A histidine that carries a phosphoryl group between signaling partners is the hallmark of Hpt domains, and a histidine lay in the largely helical site examined here. The target was a bacterial Hpt domain protein, and the binder was a nanobody. The structures and binding effects described here were all computed, and none was measured.

Target sequence: MNFNEMAETIGLDEQDFREMAELFVSVGVADLDKLREAYANRNCQGVVMSAHSLKGASANLGFNDIYEIARRVEADARAQKLDGAGEAIGELERKLAGISAALGHH

Starting nanobody, numbered sequentially along the chain: EVQLQASGGGFVQPGGSLRLSCAASGATFGALIMGWFRQAPGKEREFVSAIFLGFGETHYYADSVKGRFTISRDNSKNTVYLQMNSLRAEDTATYYCAWLVRLSNGGSKKYWGQGTQVTVSS

Computed backbone of the complex, before any changes:
């Protein structure tokens, strides 16, 4: 994880970016928890709503890989397709955990 | 340049309510994130609540305040509010607001307001 490169991409210094990444982990975990719950209940609309929120949060800070996963989950759920959502949730969890670990949390 | 003014803190008994305000002045074009954070003595600053703008408006809350605090904004006044209900002793802290703003040159900048003290005690 190269926070300096990510910060430069959105024109923020590294310390400010790290503070925003702390916020992003908190909000991303909240969205992922909702996504996981909606998926467990096979609630396509709940998956749409939570994936949409995670997509928006990731776009604001330039977490493009999370953005693309959330976008695909949202689009599939709008079409009532949840086949890949379980794998996507696992990938999102790993990516959020990776950011948290890079910030010095466990 | 943006300046943030946080206000509305005070002393309140447990179970009481307060409303914090964070008013922005200056060029606020391109606000992306507007958030509240708090820091108790001897503890690290922690996230409380935020509004994310992007693909619509999404409100987030820390688990410790969910259901008790409500974040809102008045775009015409460039102000973000934090309505704090059912306050507890553990909510005692200095509350700070922060905004992330996209600049017209494509960069971003984060601004912090001065803290406002919230004390919840019998």

In the starting model, the binder's F55 lay against the target's H52. The binder's F37, F47 and F52 converged on the target's L23, while CDR3 ran past the target's I10 and L12 and the acidic pair D16 and E19. Each candidate carried one substitution, chosen by a script, and was compared with the parent, the best design up to that point. A substitution was carried forward only if it improved on the parent.

The first candidate changed G to N at position 54, in CDR2, where the glycine only grazed the target's N60. In the presence of asparagine, predicted binding appeared diminished. No reliable pose was obtained, so the new contacts were unknown. Glycine tolerates tight spaces and unusual backbone angles, and the loop may have depended on either property.

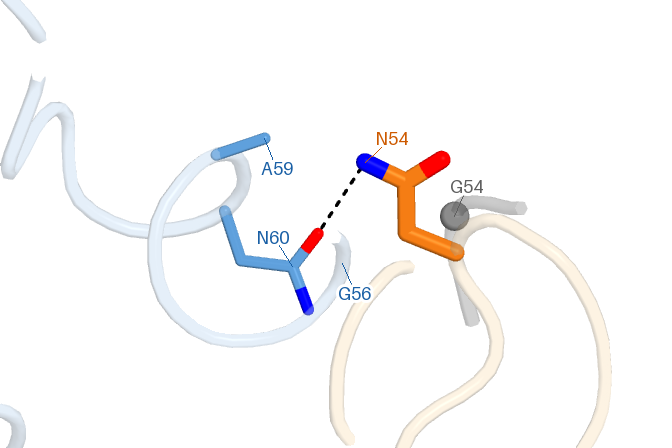
G to N at position 54 near the target's G56, A59 and N60, with the old side chain gray, the new one orange and target residues blue, as in every close-up. Each close-up shows one of several predicted models, with close polar atoms joined by dashes; some don't hold up in repeat predictions, and the text doesn't count them.

The second candidate changed F to Q at position 52, a CDR2 residue that rested on the target's L23, V27 and A57. Computed affinity after this substitution stood far below that of the parent, and the complex could not be modelled with confidence. A flexible polar amide was probably a poor replacement for a broad ring on so nonpolar a surface.

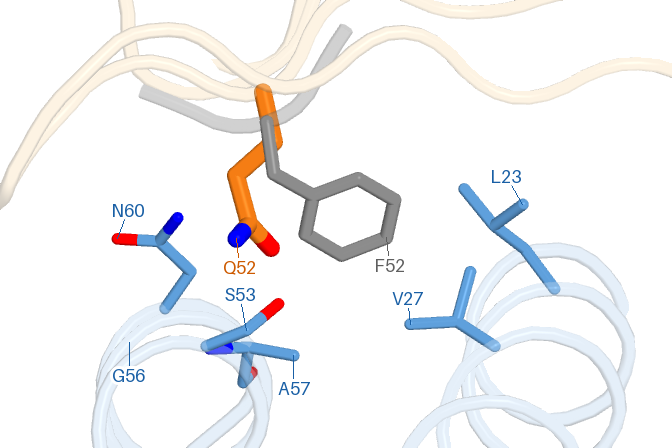
F to Q at position 52, with the target's L23, V27, A57 and N60.

In CDR1, the binder's I33 packed against the target's L61, and the next substitution was I to V at position 33. Here, predicted binding worsened, and the binder's placement became uncertain. Valine keeps the branching of isoleucine but is one carbon shorter, which suggested that the full length was needed to reach the target.

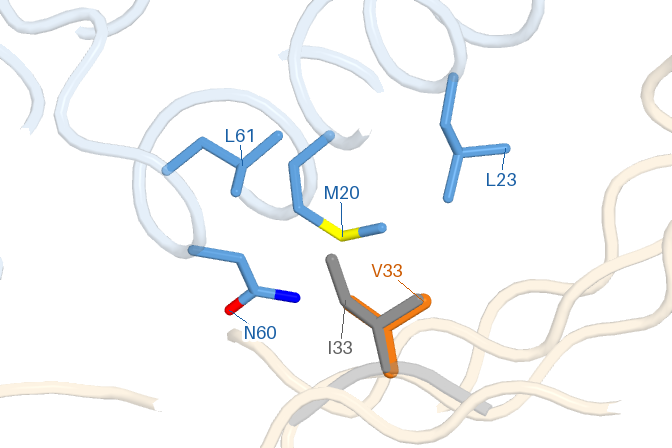
I to V at position 33, laid onto the parent's pose, with the target's M20, L23, N60 and L61.

The fourth candidate changed T to R at position 58, in CDR2, where threonine made marginal contact with the target's S53. Introducing arginine yielded a weaker predicted binder with no dependable pose. The original contact was too light to account for this, although a long side chain may have been hard to accommodate in place of a compact, branched one.

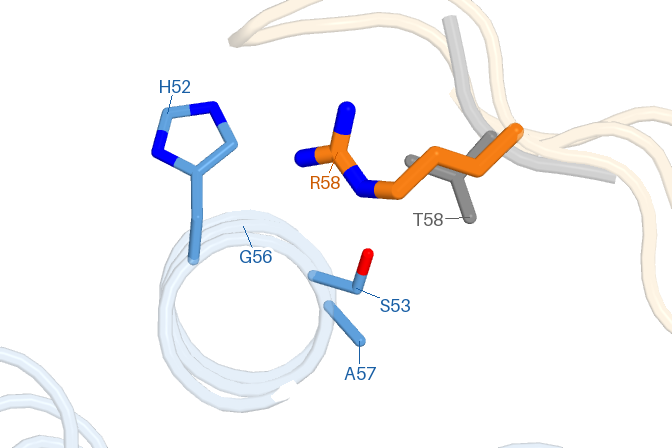
T to R at position 58, with the target's H52, S53, G56 and A57.

The binder's L100, in CDR3, sat against the target's L12 and M20. With L to F at position 100, the computed affinity fell sharply, and no convincing arrangement of the complex emerged. Both residues are hydrophobic, so shape was the likelier cause: a rigid ring may not have fitted the space that leucine occupied.

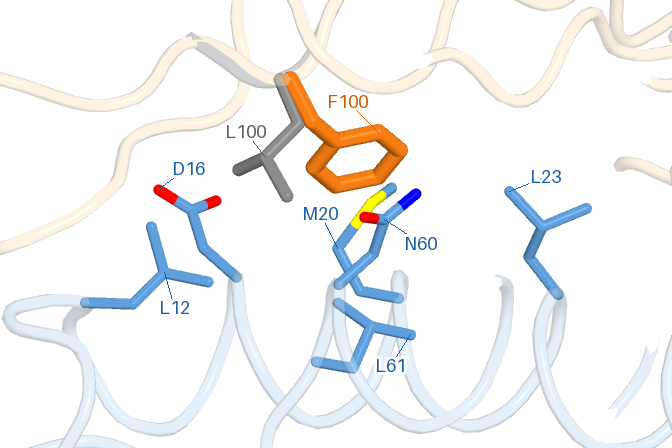
L to F at position 100, laid onto the parent's pose, with the target's L12, M20, L23 and L61.

The sixth candidate changed F to M at position 52, again replacing the ring that covered the target's L23, V27 and A57. In the presence of methionine, modelled binding appeared greatly diminished, and the pose was unresolved. Considered alongside glutamine, this suggested that a nonpolar side chain was not enough, and that the breadth and rigidity of the ring also mattered.

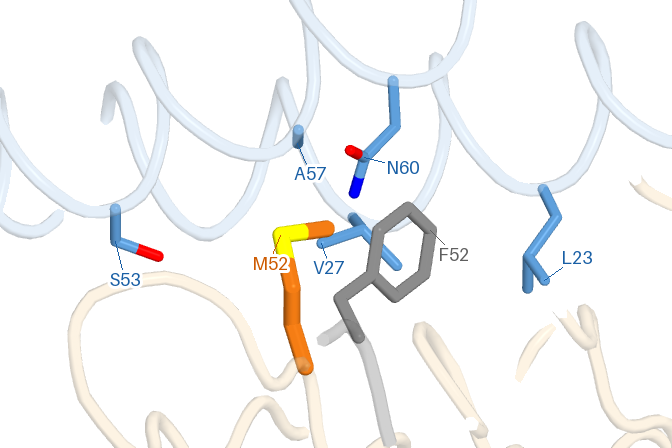
F to M at position 52, with the target's L23, V27, A57 and N60.

The next substitution, G to S at position 106, involved a CDR3 glycine with no persistent contact with the target. Predicted affinity afterwards stood well below the parent's, and no trustworthy pose was found. Contacts did not explain the result. The glycine may have permitted a turn that positioned the rest of the loop.

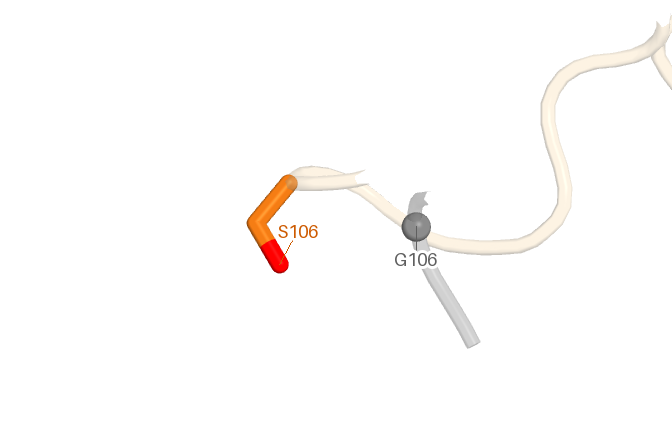
G to S at position 106, with no target residue close enough to be drawn.

The eighth candidate changed R to I at position 102, where the CDR3 arginine brushed the target's I10 and N60. For this substitution, predicted binding became much worse, with no settled binding mode. Such light contacts gave little explanation, but a branched hydrophobic residue could have disturbed the loop or been left exposed to solvent.

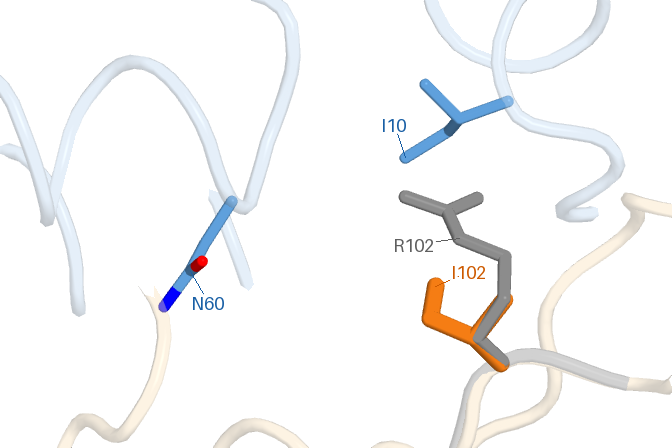
R to I at position 102, laid onto the parent's pose, with the target's I10 and N60.

The binder's G107, also in CDR3, lay just within reach of the target's I10 and G11. Substituting G to R at position 107 produced a stronger predicted binder. The arginine formed a salt bridge with the target's E8 and packed against G11. Its length and positive charge apparently recruited an acidic residue at the edge of the site that glycine could not engage. This candidate became the parent.

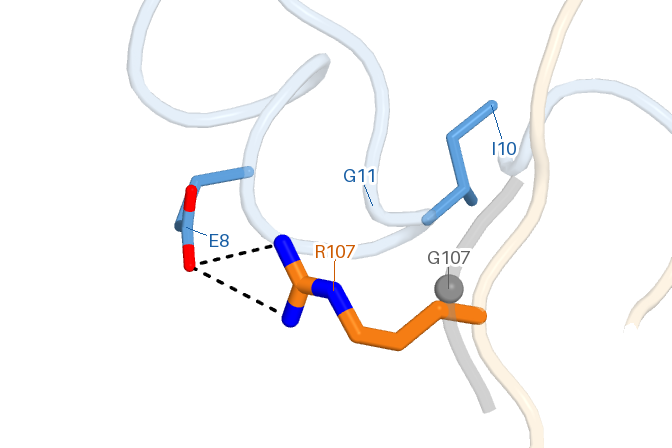
G to R at position 107, with the target's E8, I10 and G11.

The tenth candidate changed L to N at position 32, a CDR1 residue in slight contact with the target's N60. With asparagine, the expected affinity fell steeply. The new side chain packed against the target's N60, as did the neighboring I33 of the binder, so the added contacts did not account for the loss. Leucine may instead have supported the binder's own loop structure.

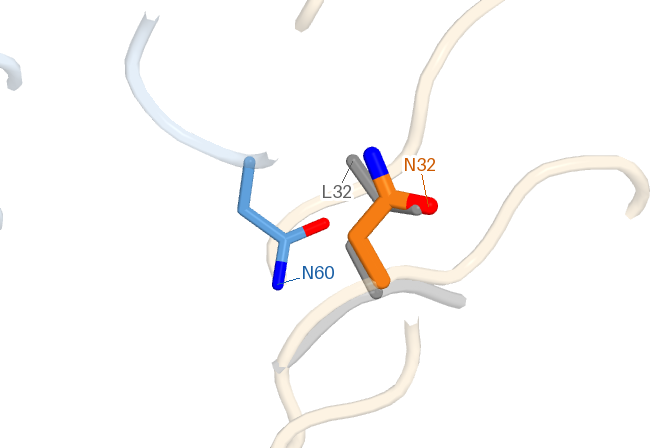
L to N at position 32, with the target's N60.

In the parent, K110 of CDR3 formed salt bridges with the target's D16 and E19 and packed against D16 and M20. In the presence of K to L at position 110, predicted binding appeared greatly enhanced. Leucine gave up the salt bridges but packed against D16, E19 and M20, and the binder's F55 gained contact with the target's A59. Exposed salt bridges often contribute little once the cost of shedding water is paid, and covering the methionine and the carbon stems of the acids was plausibly worth more. The new parent thus carried both R107 and L110.

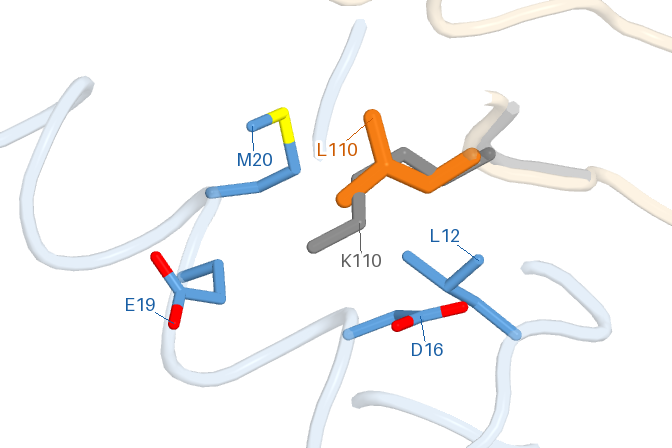
K to L at position 110, with the target's L12, D16, E19 and M20.

The twelfth candidate changed F to K at position 55, in CDR2. The phenylalanine had packed against the target's H52, K55, G56, A59 and Y67, with a backbone hydrogen bond to H52. Computed affinity after the substitution stood below that of the parent. The lysine held no lasting contact, although the binder's R102 gained a hydrogen bond to the backbone of the target's I10. The patch evidently suited a flat ring better, and the target's own K55 may have repelled the added charge.

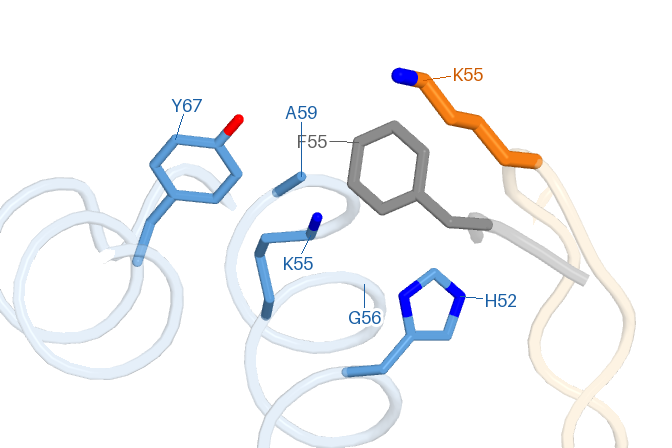
F to K at binder position 55, with the target's H52, K55, G56, A59 and Y67.

The following candidate changed L to P at position 110, replacing the leucine that lay across the target's D16, E19 and M20. In this case, predicted binding deteriorated severely, and no credible pose remained. Proline lacks the reach of either leucine or lysine, has no backbone amide hydrogen and restricts the chain, so it probably compromised both the packing and the shape of CDR3.

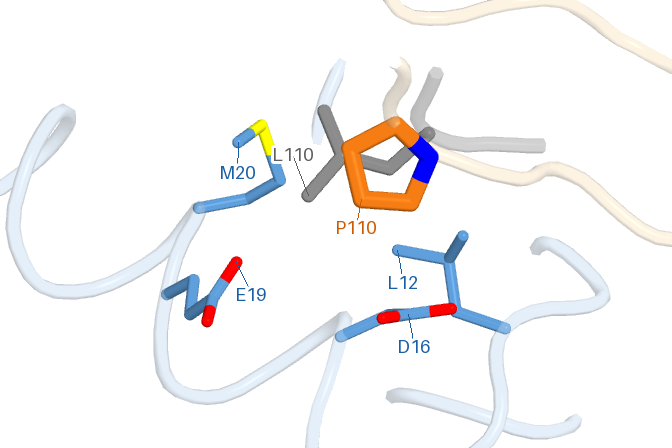
L to P at position 110, with the target's L12, D16, E19 and M20.

The fourteenth candidate changed I to S at position 33, the CDR1 contact with the target's L61. Introducing serine gave a much weaker predicted binder that could not be placed reliably. Serine is smaller and more polar than valine, and its larger penalty, though seen in a different parent, was consistent with a need for hydrophobic bulk here.

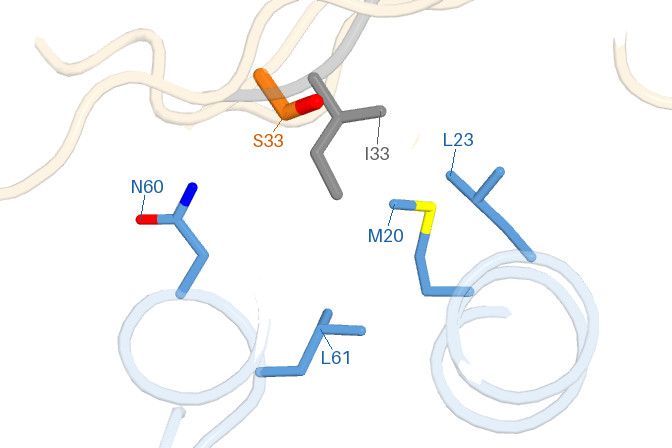
I to S at position 33, with the target's M20, L23, N60 and L61.

Next came T to Q at position 58, where threonine had scarcely reached the target's S53. With glutamine, the modelled affinity fell, even though the new side chain packed against S53 and hydrogen-bonded to it. The contacts therefore did not explain the outcome. Since arginine had also fared worse, the branched threonine may have served mainly to hold the conformation of CDR2.

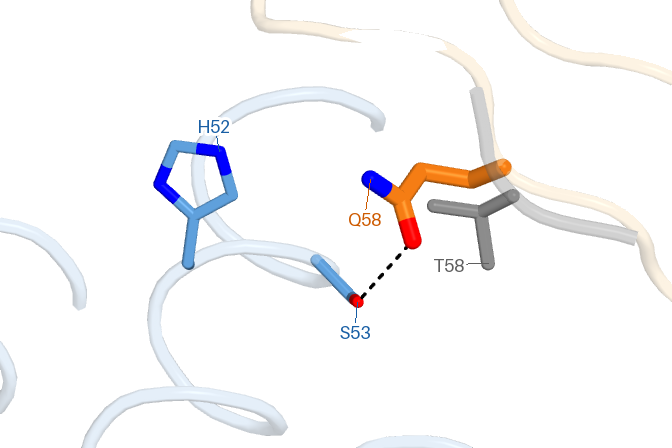
T to Q at position 58, with the target's H52 and S53.

The sixteenth candidate changed S to Q at position 108, in CDR3. The serine had paired its backbone with those of the target's I10 and G11, and its side chain hydrogen-bonded to the I10 backbone. In the presence of glutamine, predicted binding appeared enhanced. Glutamine kept the side-chain bond to I10 and the backbone pairing with G11, lost the pairing with I10, and added packing against the target's L12. Elsewhere, the binder's F52 reached the target's N60 and its L110 gained a backbone hydrogen bond to D16, while its F55 lost contact with G56. The longer side chain seemed to preserve polar anchoring while covering more nonpolar surface. Q108 joined R107 and L110 in the parent.

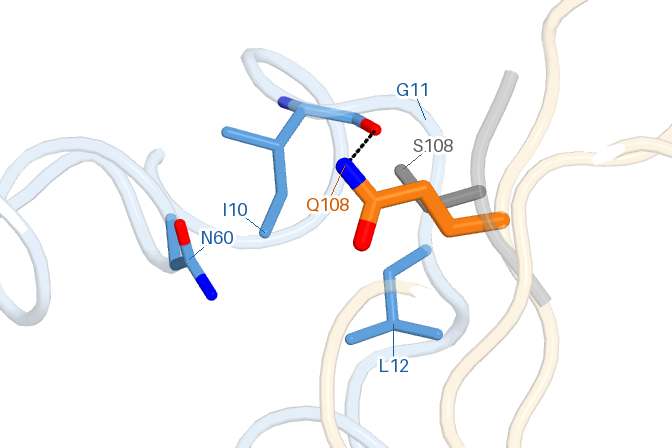
S to Q at position 108, with the target's I10, G11, L12 and N60.

The adjacent K109 of the binder skirted the target's L12 and D16. Predicted affinity after K to L at position 109 stood below the parent's. Leucine remained only in light contact with L12. The binder's Q108 gained contacts with the target's I10 and N60, and its F55 regained G56. However, the salt bridge from R107 to the target's E8 disappeared, as did the packing of I33 on the target's L61 and of F52 on N60. The leucine appeared to shift the interface while burying little itself, and the lysine's charge may have been useful near D16.

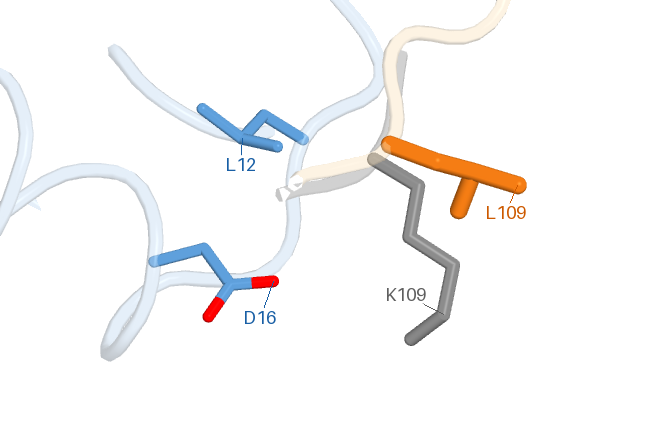
K to L at position 109, with the target's L12 and D16.

The eighteenth candidate changed F to L at position 52, where the ring now spanned the target's L23, V27, A57 and N60. For leucine, computed binding was far poorer. It retained V27 and A57 but no longer reached L23 or N60, and new packing of the binder's F55 on the target's G56 and of W112 on E19 did not compensate. Like methionine, leucine was probably too small to stand in for the ring.

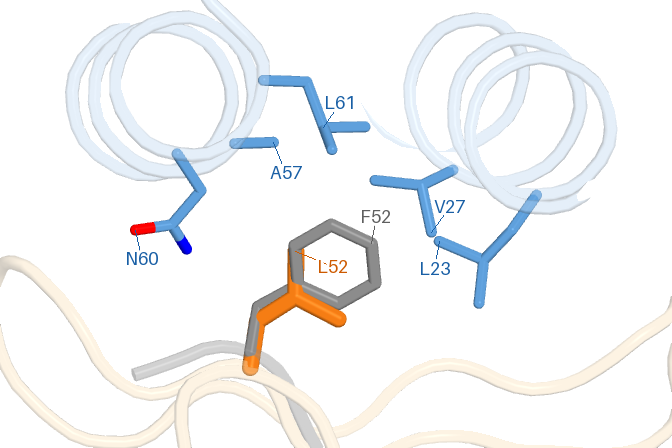
F to L at position 52, with the target's L23, V27, A57, N60 and L61.

Another candidate changed F to H at position 52, replacing the same contacts with the target's L23, V27, A57 and N60. Introducing histidine left a markedly weaker predicted binder. The new ring packed only against A57. The binder's I33 moved from the target's L61 to L23, and its F55 lost A59 and Y67, while its Y60 and Q108 gained hydrogen bonds to the target's S53 and N60 backbone, respectively. A smaller, polar ring was apparently insufficient. Together, the variants at this position pointed to a need for a side chain that was large, flat and nonpolar.

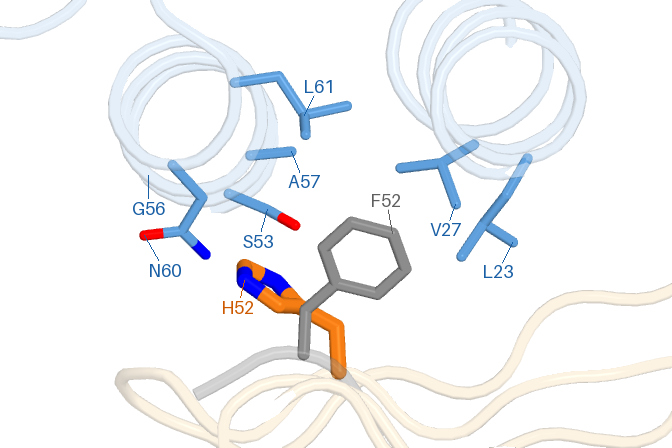
F to H at binder position 52, with the target's L23, V27, A57, N60 and L61.

The best design overall was the sixteenth candidate, combining G to R at position 107, S to Q at position 108 and K to L at position 110. It was predicted to bind far better than the starting nanobody, and its interface was modelled with confidence.

Final sequence: EVQLQASGGGFVQPGGSLRLSCAASGATFGALIMGWFRQAPGKEREFVSAIFLGFGETHYYADSVKGRFTISRDNSKNTVYLQMNSLRAEDTATYYCAWLVRLSNGRQKLYWGQGTQVTVSS

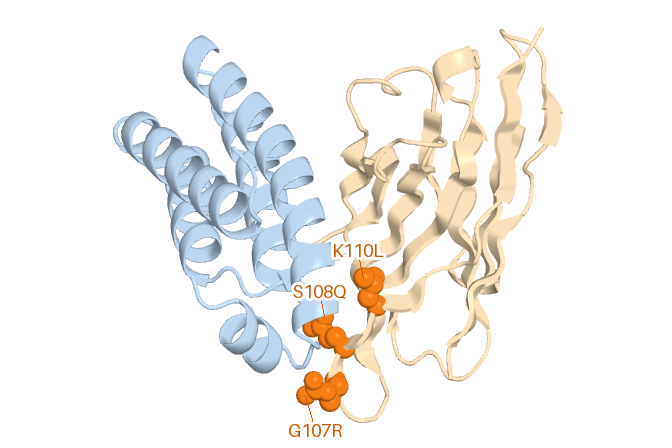
The final complex, with the target pale blue, the binder pale orange and the side chains that differ from the start shown as orange spheres.

For this target, the predictions favored a closely fitted hydrophobic center. They called for phenylalanine at binder position 52 over the target's L23, V27 and A57, and at position 55 against the target's K55, A59 and Y67. Isoleucine was preferred at position 33 beside the target's L61, and leucine at position 100 against L12 and M20. The framework also took part, although it was never varied: the binder's F37 and F47 lay on the target's L23, its Y60 hydrogen-bonded to D31, and its R45 formed a salt bridge with E19.

Along CDR3, the predictions favored a long positive side chain at position 107 for the target's E8, a glutamine at position 108 able to bond to the I10 backbone and cover L12, and a leucine at position 110 over M20, despite the acids nearby. They disfavored smaller or more polar residues at positions 33 and 52, lysine at 55, a ring at 100 and proline at 110. They also argued for retaining the binder's L32, G54, T58, R102, G106 and K109, which had little or no contact with the target when tested, yet lost predicted affinity with every replacement tried.